The binder covered a patch of loops, strands and short helical stretches on a YrhB domain-containing protein from Comamonadaceae, a surface that mixed aromatic rings with polar and acidic side chains.

Target sequence: MTITRNEATALVQSTVNQLASAAGDVFLIQPEFTVEVANGWVFFYNSEEFVRTGEPSAALAGNGPIFVTLEGKVHALATHTSWEKQLASL

Starting binder, a nanobody: EVQLVESGGGLVQPGGSLRLSCTASGMINGRNAMGWYRQAPGNQRELAATINDDGYPIYADSVKGRFTISRDKNTVYLQMNSLKPEDTAVYYCHLNILLSTGDNIFYWGQGTQVTVSS

Predicted structure:
């Protein structure tokens, strides 16, 4: 069963909402950077304040990208290597 | 090092139009977006419009249907139509470079005043 990009976006927004709640913050997807790949999508997020205002001090650290497969499986990617290399390892 | 060179802006009456432009000088490697944030007196800076290196635009709700952002390589243009007094602000060009790790690097222009007044 293959999900749509909109369904994948909703999964990621739910995922980052949970991360933000644990940190006492609010996170948003940066939709201008979403990447479609052969087997899914890669999403990028940051704090709501950074997305809304561009304030450098509001930018998150350790906010690795999130890969969602066509089947709806969510993978939180690390920040220590590129998302391209990480996808190639999956 | 990247520098952002802005032009445009000025004073117009309500219902008027203005066109802003911004060019990024220097080398930009990787995924990126360019556009404008704006800041009215006494307010926090907010996104108005941005467009990525593939031409995908994002608009704030307050400007949808009135503003059109476009891009030719490292130059972005903001066509602002049906201007309202609430559009009065300093408009800052920005460049947001997305690193493969997910980190963002932001560059800012000097700001361009837009004033909408009768």
């Amino acid at each position: 069963m293959t999900i749509t990009r909109n369904e994948a976006t909703a999964l990621v927004q739910s995922t980052v909402n949970q991360l933000a709640s644990a940190a006492g913050d609010v996170f948003l997807i940066q939709p201008e950077f979403t990447v479609e790949v052969a087997n899914g999508w890669v999403f990028f997020y940051n704090s709501e304040e950074f997305v809304r205002t561009g304030e450098p001090s509001a930018a998150l650290a350790g906010n690795g990208p999130i890969f969602v497969t066509l089947e709806g499986k969510v993978h939180a990617l690390a920040t220590h290597t590129s998302w391209e290399k990480q996808l190639a390892s999956l | 090092e990247v520098q952002l060179v802005e032009s445009g802006g000025g004073l117009v009456q309500p219902g008027g139009s203005l066109r802003l432009s911004c060019t990024a000088s220097g080398m930009i490697n990787g995924r990126n977006a360019m556009g404008w944030y704006r800041q009215a007196p006494g307010n926090q800076r907010e996104l108005a419009a941005t467009i990525n290196d593939d031409g995908y635009p994002i608009y704030a709700d307050s400007v949808k249907g009135r503003f059109t952002i476009s891009r030719d390589k490292n130059t972005v243009y903001l066509q602002m139509n049906s201007l309202k007094p609430e559009d009065t602000a300093v408009y800052y060009c920005h460049l947001n470079i997305l690193l493969s790790t997910g980190d963002n690097i932001f560059y800012w222009g000097q700001g361009t005043q837009v004033t909408v007044s009768s």

Residues are numbered sequentially along each chain, not by an antibody scheme. Nothing was measured in the lab: every structure and outcome was computed. Each candidate was built on, and compared with, the best design so far, called the parent sequence.

## Candidate 1: F106I

Binder F106, in CDR3, lay against target F50 and G54. Once F106I was adopted, the binder was predicted to bind more tightly. Isoleucine kept target F50 and reached P56, while binder R45 gained a salt bridge to target E55. A smaller hydrophobic side chain may have let this edge settle better. F106I was kept.

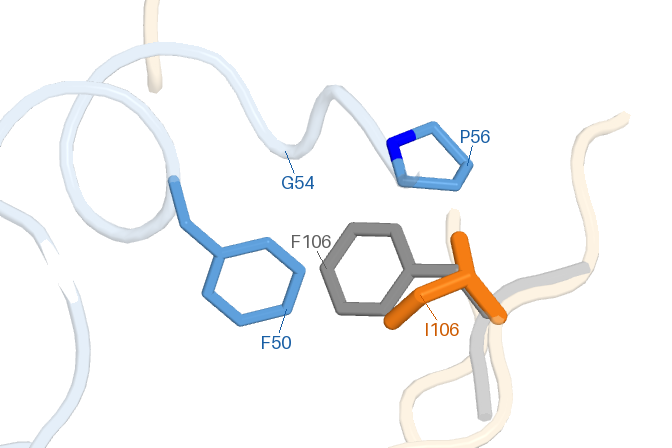
F106I beside target F50, G54 and P56, with the old side chain gray, the new one orange and target residues blue. Each close-up shows one of several predicted models, with close polar atoms joined by dashes; some don't hold up in repeat predictions, and the text doesn't count them.

## Candidate 2: R31P+N104Q

Binder R31, in CDR1, touched target F33, and N104, in CDR3, hydrogen-bonded to target Q30 and N46 and rested on F50. Compared with the parent sequence, R31P+N104Q showed a predicted gain in affinity. Proline only grazed target F33, while glutamine kept the Q30 bond and lay against both F33 and F50. Its extra reach may have helped, though neither substitution was tested alone. Both were carried forward.

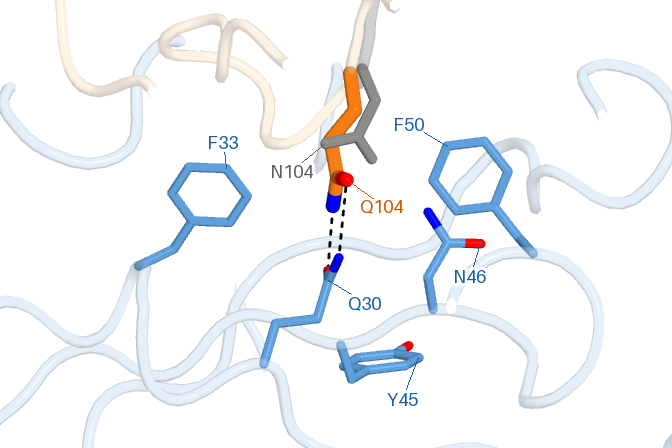
N104Q with target Q30, F33, N46 and F50.

## Candidate 3: P31R+Q104D

Binder P31 skimmed target F33, while Q104 bonded to target Q30 and touched F33 and F50. The model judged P31R+Q104D likely to be detrimental to binding. Arginine regained target F33, but aspartate lost that ring and bonded to N46 instead of Q30. A short, charged side chain may sit poorly beside aromatic rings, but either substitution could have been responsible. The pair was dropped.

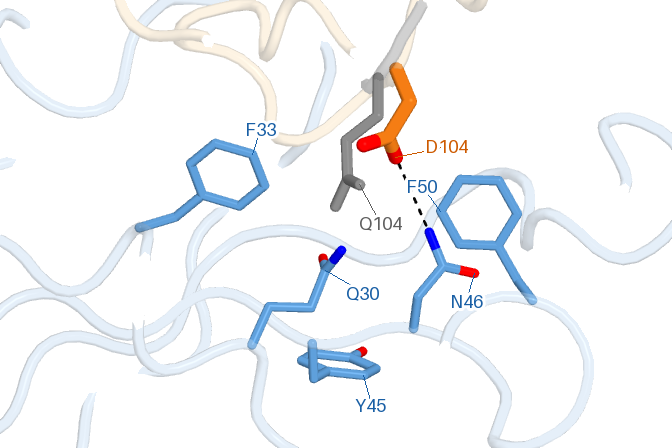
Q104D with target Q30, F33, N46 and F50.

## Candidate 4: Q104L

Binder Q104 combined a hydrogen bond to target Q30 with packing on F33 and F50. For Q104L, the model returned impaired binding. Leucine touched both rings but could not form the bond, and several contacts elsewhere disappeared. The polar tip evidently mattered, so glutamine stayed.

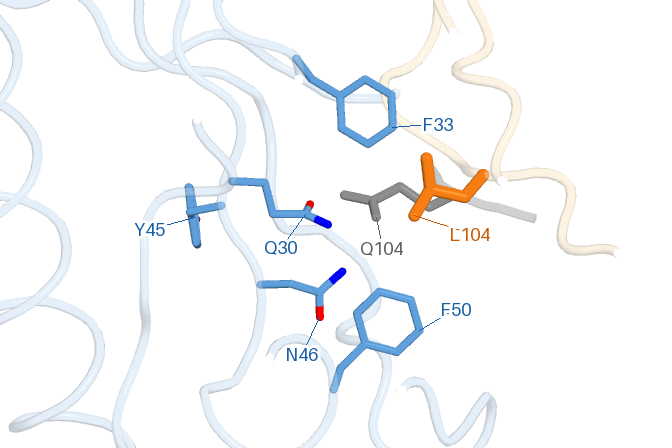
Q104L with target Q30, F33 and F50.

## Candidate 5: T101S+D103E

In CDR3, binder T101 brushed target P65, A78 and T79, and D103 had no lasting contact. T101S+D103E left predicted affinity about where it was. The contacts were unchanged, as suited conservative substitutions at the fringe. Neither was kept.

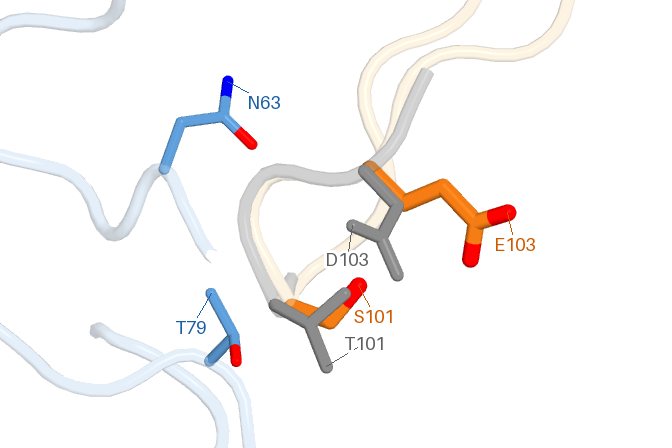
T101S+D103E with target N63 and T79.

## Candidate 6: A33G

Binder A33, in CDR1, rested on target F33. Relative to the parent sequence, A33G made the predicted interaction weaker. Glycine hardly reached the ring, suggesting that the methyl group supplied useful packing, though added backbone flexibility could also have hurt. Alanine stayed.

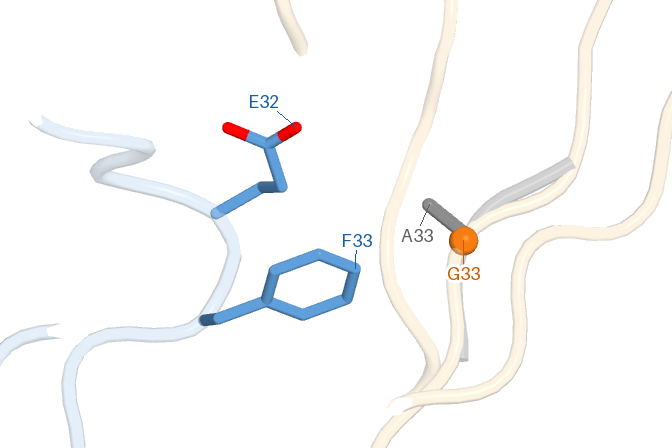
A33G with target E32 and F33.

## Candidate 7: T101A

Binder T101 made only glancing contact with target P65, A78 and T79. With T101A in place, the binder was expected to bind much as before. Alanine still brushed target P65 and T79, so threonine's hydroxyl apparently contributed little. The parent sequence stood.

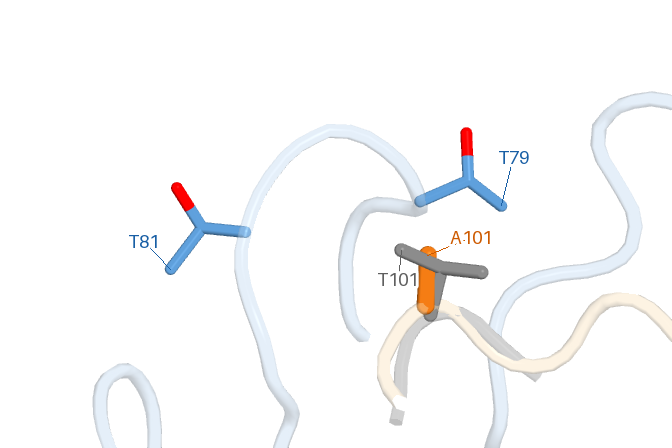
T101A with target T79 and T81.

## Candidate 8: N96L

Binder N96, at the base of CDR3, touched target F33. Against the parent sequence, the binder carrying N96L gained predicted affinity. Leucine spanned target F33 and F50, while binder Q104 left F33 and added hydrogen bonds to target N46 and the Y45 backbone. A nonpolar side chain probably suited the two rings better than an amide, and may have repositioned the glutamine. N96L was kept.

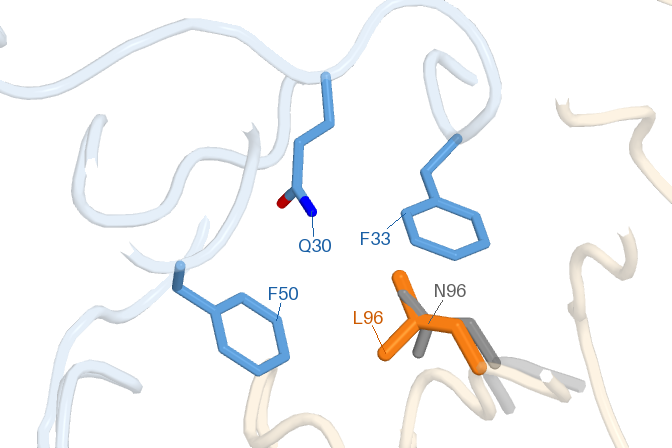
N96L with target Q30, F33 and F50.

## Candidate 9: Y56A+L96F

Binder Y56, in CDR2, covered target P31 and E32, and L96 sat against target F33 and F50. Y56A+L96F was predicted to be severely detrimental to binding. The model could not place the binder reliably, so there were no contacts to interpret. Both substitutions were discarded.

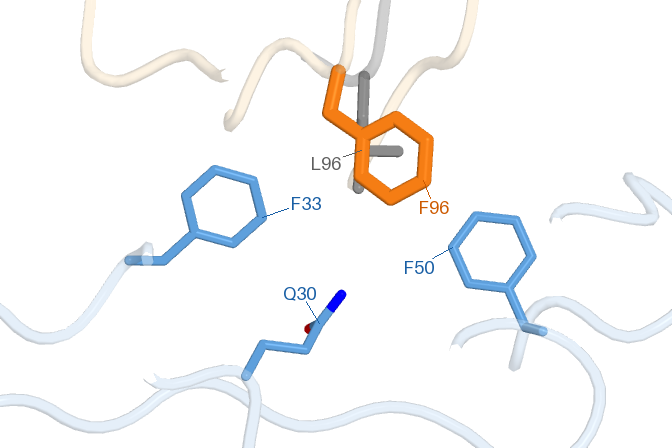
L96F with target Q30, F33 and F50.

## Candidate 10: Y56H+L96Q

Again, binder Y56 started on target P31 and E32, and L96 on target F33 and F50. The model's verdict on Y56H+L96Q was greatly impaired binding. Histidine held no stable contact, and glutamine kept only target F33. Lost packing at both sites was a plausible cause, but their shares could not be separated. Neither was kept.

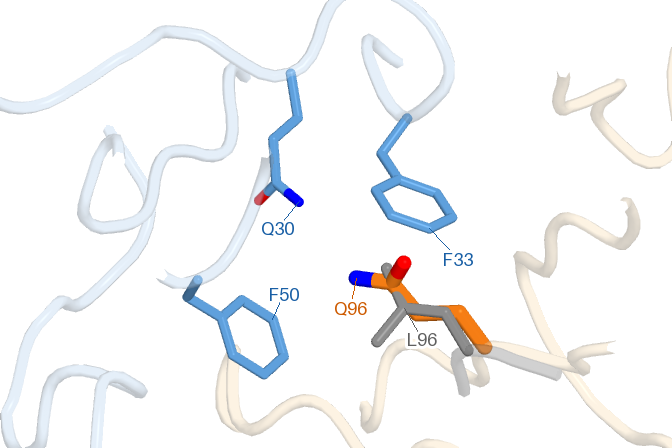
L96Q with target Q30, F33 and F50.

## Candidate 11: T50F+L96I

Binder T50, in CDR2, scarcely met target E32, while L96 bridged target F33 and F50. T50F+L96I weakened predicted affinity. The new phenylalanine also only grazed target E32, and isoleucine touched both rings. These contacts did not explain the loss or show which substitution caused it. The pair was dropped.

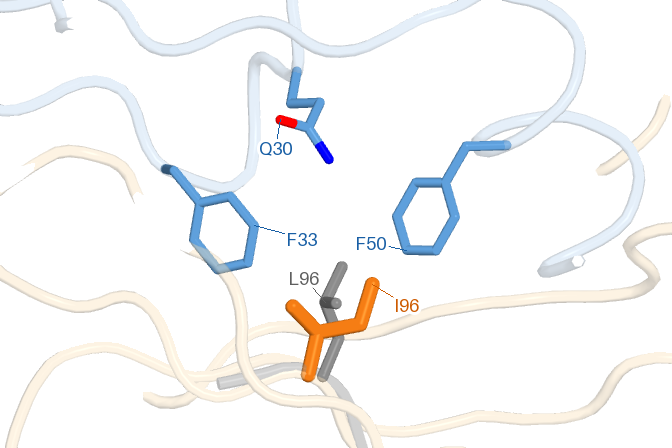
L96I with target Q30, F33 and F50.

## Candidate 12: L96F

Binder L96 packed against target F33 and F50. Relative to the parent sequence, L96F alone made the modelled interaction far weaker. Phenylalanine touched the same rings, so the contacts gave no explanation, though its bulk may have crowded the site. This substitution could by itself have accounted for the result of candidate 9. Leucine stayed.

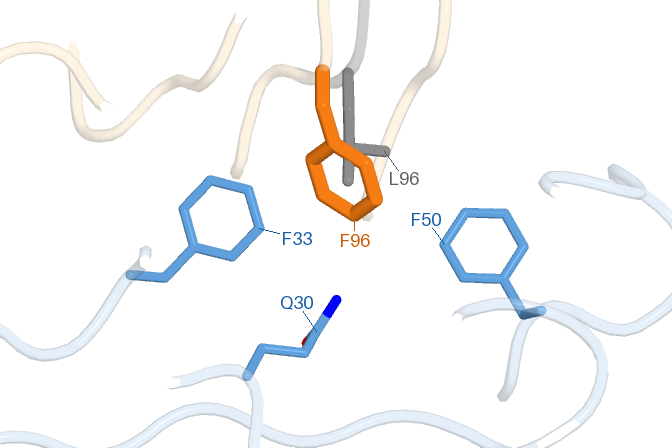
L96F with target Q30, F33 and F50.

## Candidate 13: T50H

Binder T50 lay at the very edge of contact with target E32. Once T50H was introduced, the binder was predicted to hold the target more tightly. Histidine both packed against and hydrogen-bonded to target E32. It probably supplied the reach that threonine lacked and the donor that phenylalanine lacked. T50H was carried forward.

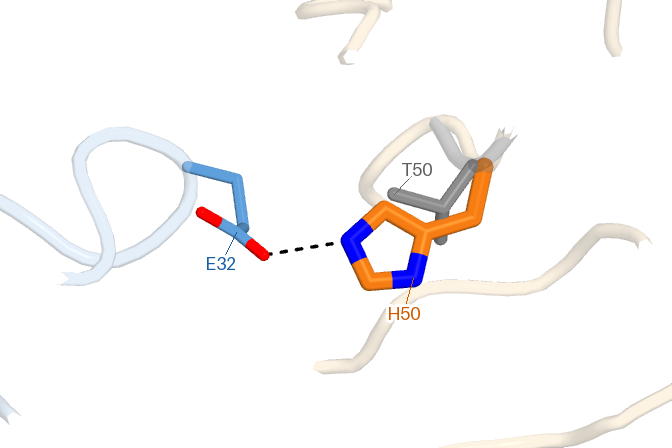
T50H with target E32.

## Candidate 14: L98V+I106V

In CDR3, binder L98 lay on target F33 and F44, and I106 on target F50. Compared with the parent sequence, L98V+I106V showed essentially no change in predicted affinity. Binder V98 kept both partners, while V106 only skimmed target F50, G54 and P56. Smaller hydrophobic side chains seemed tolerable, at least together, but were not kept.

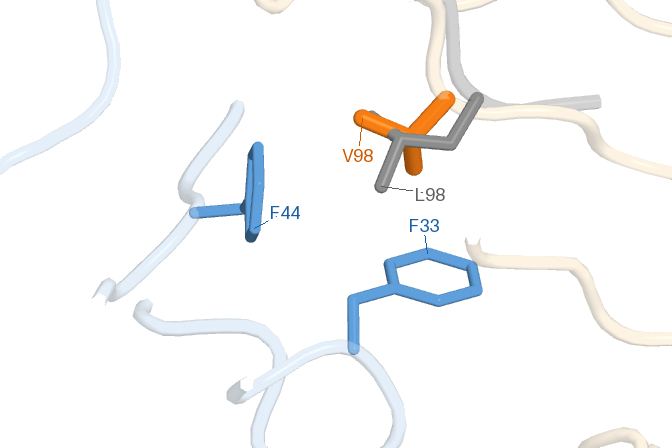
L98V with target F33 and F44.

## Candidate 15: H50G

Binder H50 packed on target E32 and hydrogen-bonded to it. By the model's estimate, H50G was likely to harm binding. Glycine made no lasting contact, and a backbone hydrogen bond between binder S100 and target W83 also vanished. This supported the value of engaging the glutamate, and histidine stayed.

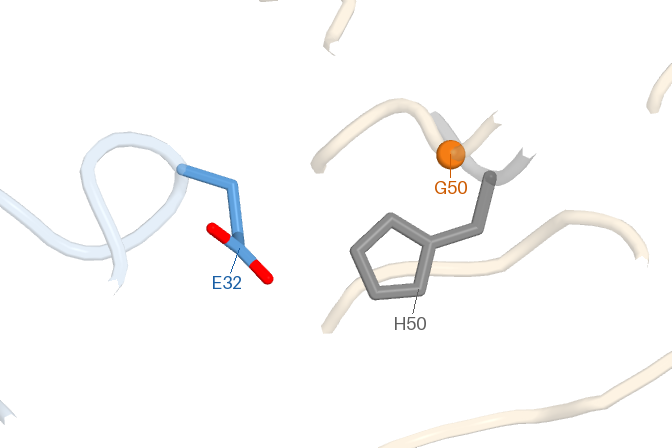
H50G with target E32.

## Candidate 16: Y56N

Binder Y56 rested on target P31 and E32. For Y56N, the prediction was poorer binding. Asparagine, like histidine earlier, lost steady contact with the target. The broad tyrosine ring probably provided packing that these smaller polar side chains could not. Tyrosine stayed.

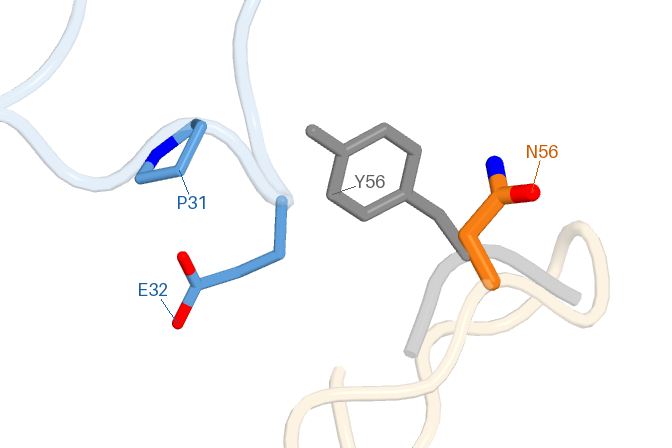
Y56N with target P31 and E32.

## Candidate 17: N52D

Binder N52, in CDR2, hydrogen-bonded to the backbone of target E32. N52D lowered the computed affinity. Aspartate still touched target E32 but lost the bond, probably because it lacked the amide donor, and its negative charge may have repelled the glutamate. Asparagine stayed.

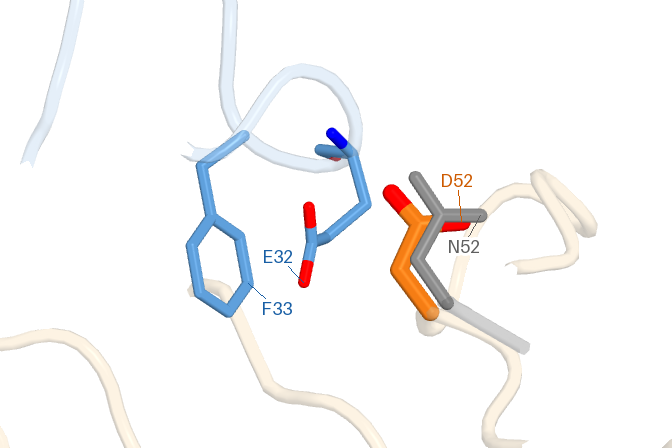
N52D with target E32 and F33.

## What the target wants

The best design was candidate 13, carrying R31P+T50H+N96L+N104Q+F106I. It had a confidently modelled interface and was predicted to bind far better than the starting nanobody.

Final sequence: EVQLVESGGGLVQPGGSLRLSCTASGMINGPNAMGWYRQAPGNQRELAAHINDDGYPIYADSVKGRFTISRDKNTVYLQMNSLKPEDTAVYYCHLLILLSTGDQIIYWGQGTQVTVSS

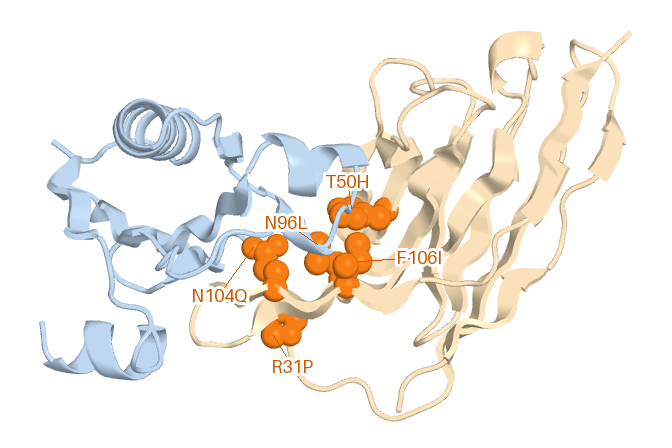
The final complex, with the target pale blue, the binder pale orange and side chains that differ from the start as orange spheres.

The predictions favored nonpolar packing around target F33, F44 and F50: leucine at binder position 96, alanine rather than glycine at 33, and modest aliphatic side chains at 98 and 106. At binder position 104 they favored glutamine, which combined packing with hydrogen bonds to target Q30, Y45 and N46.

Around target P31 and E32, they favored hydrogen-bond donors in binder H50 and N52, alongside the ring of Y56. Binder framework residues Y37, R45 and L47 held the target stretch from V51 to E55, but were never varied. Binder position 101 tolerated small replacements.

The changes to avoid, by these predictions, were phenylalanine at binder position 96 above all, then a purely nonpolar side chain at 104, a negative charge at 52, and trimming away the side chains that reached the target at 33, 50 and 56.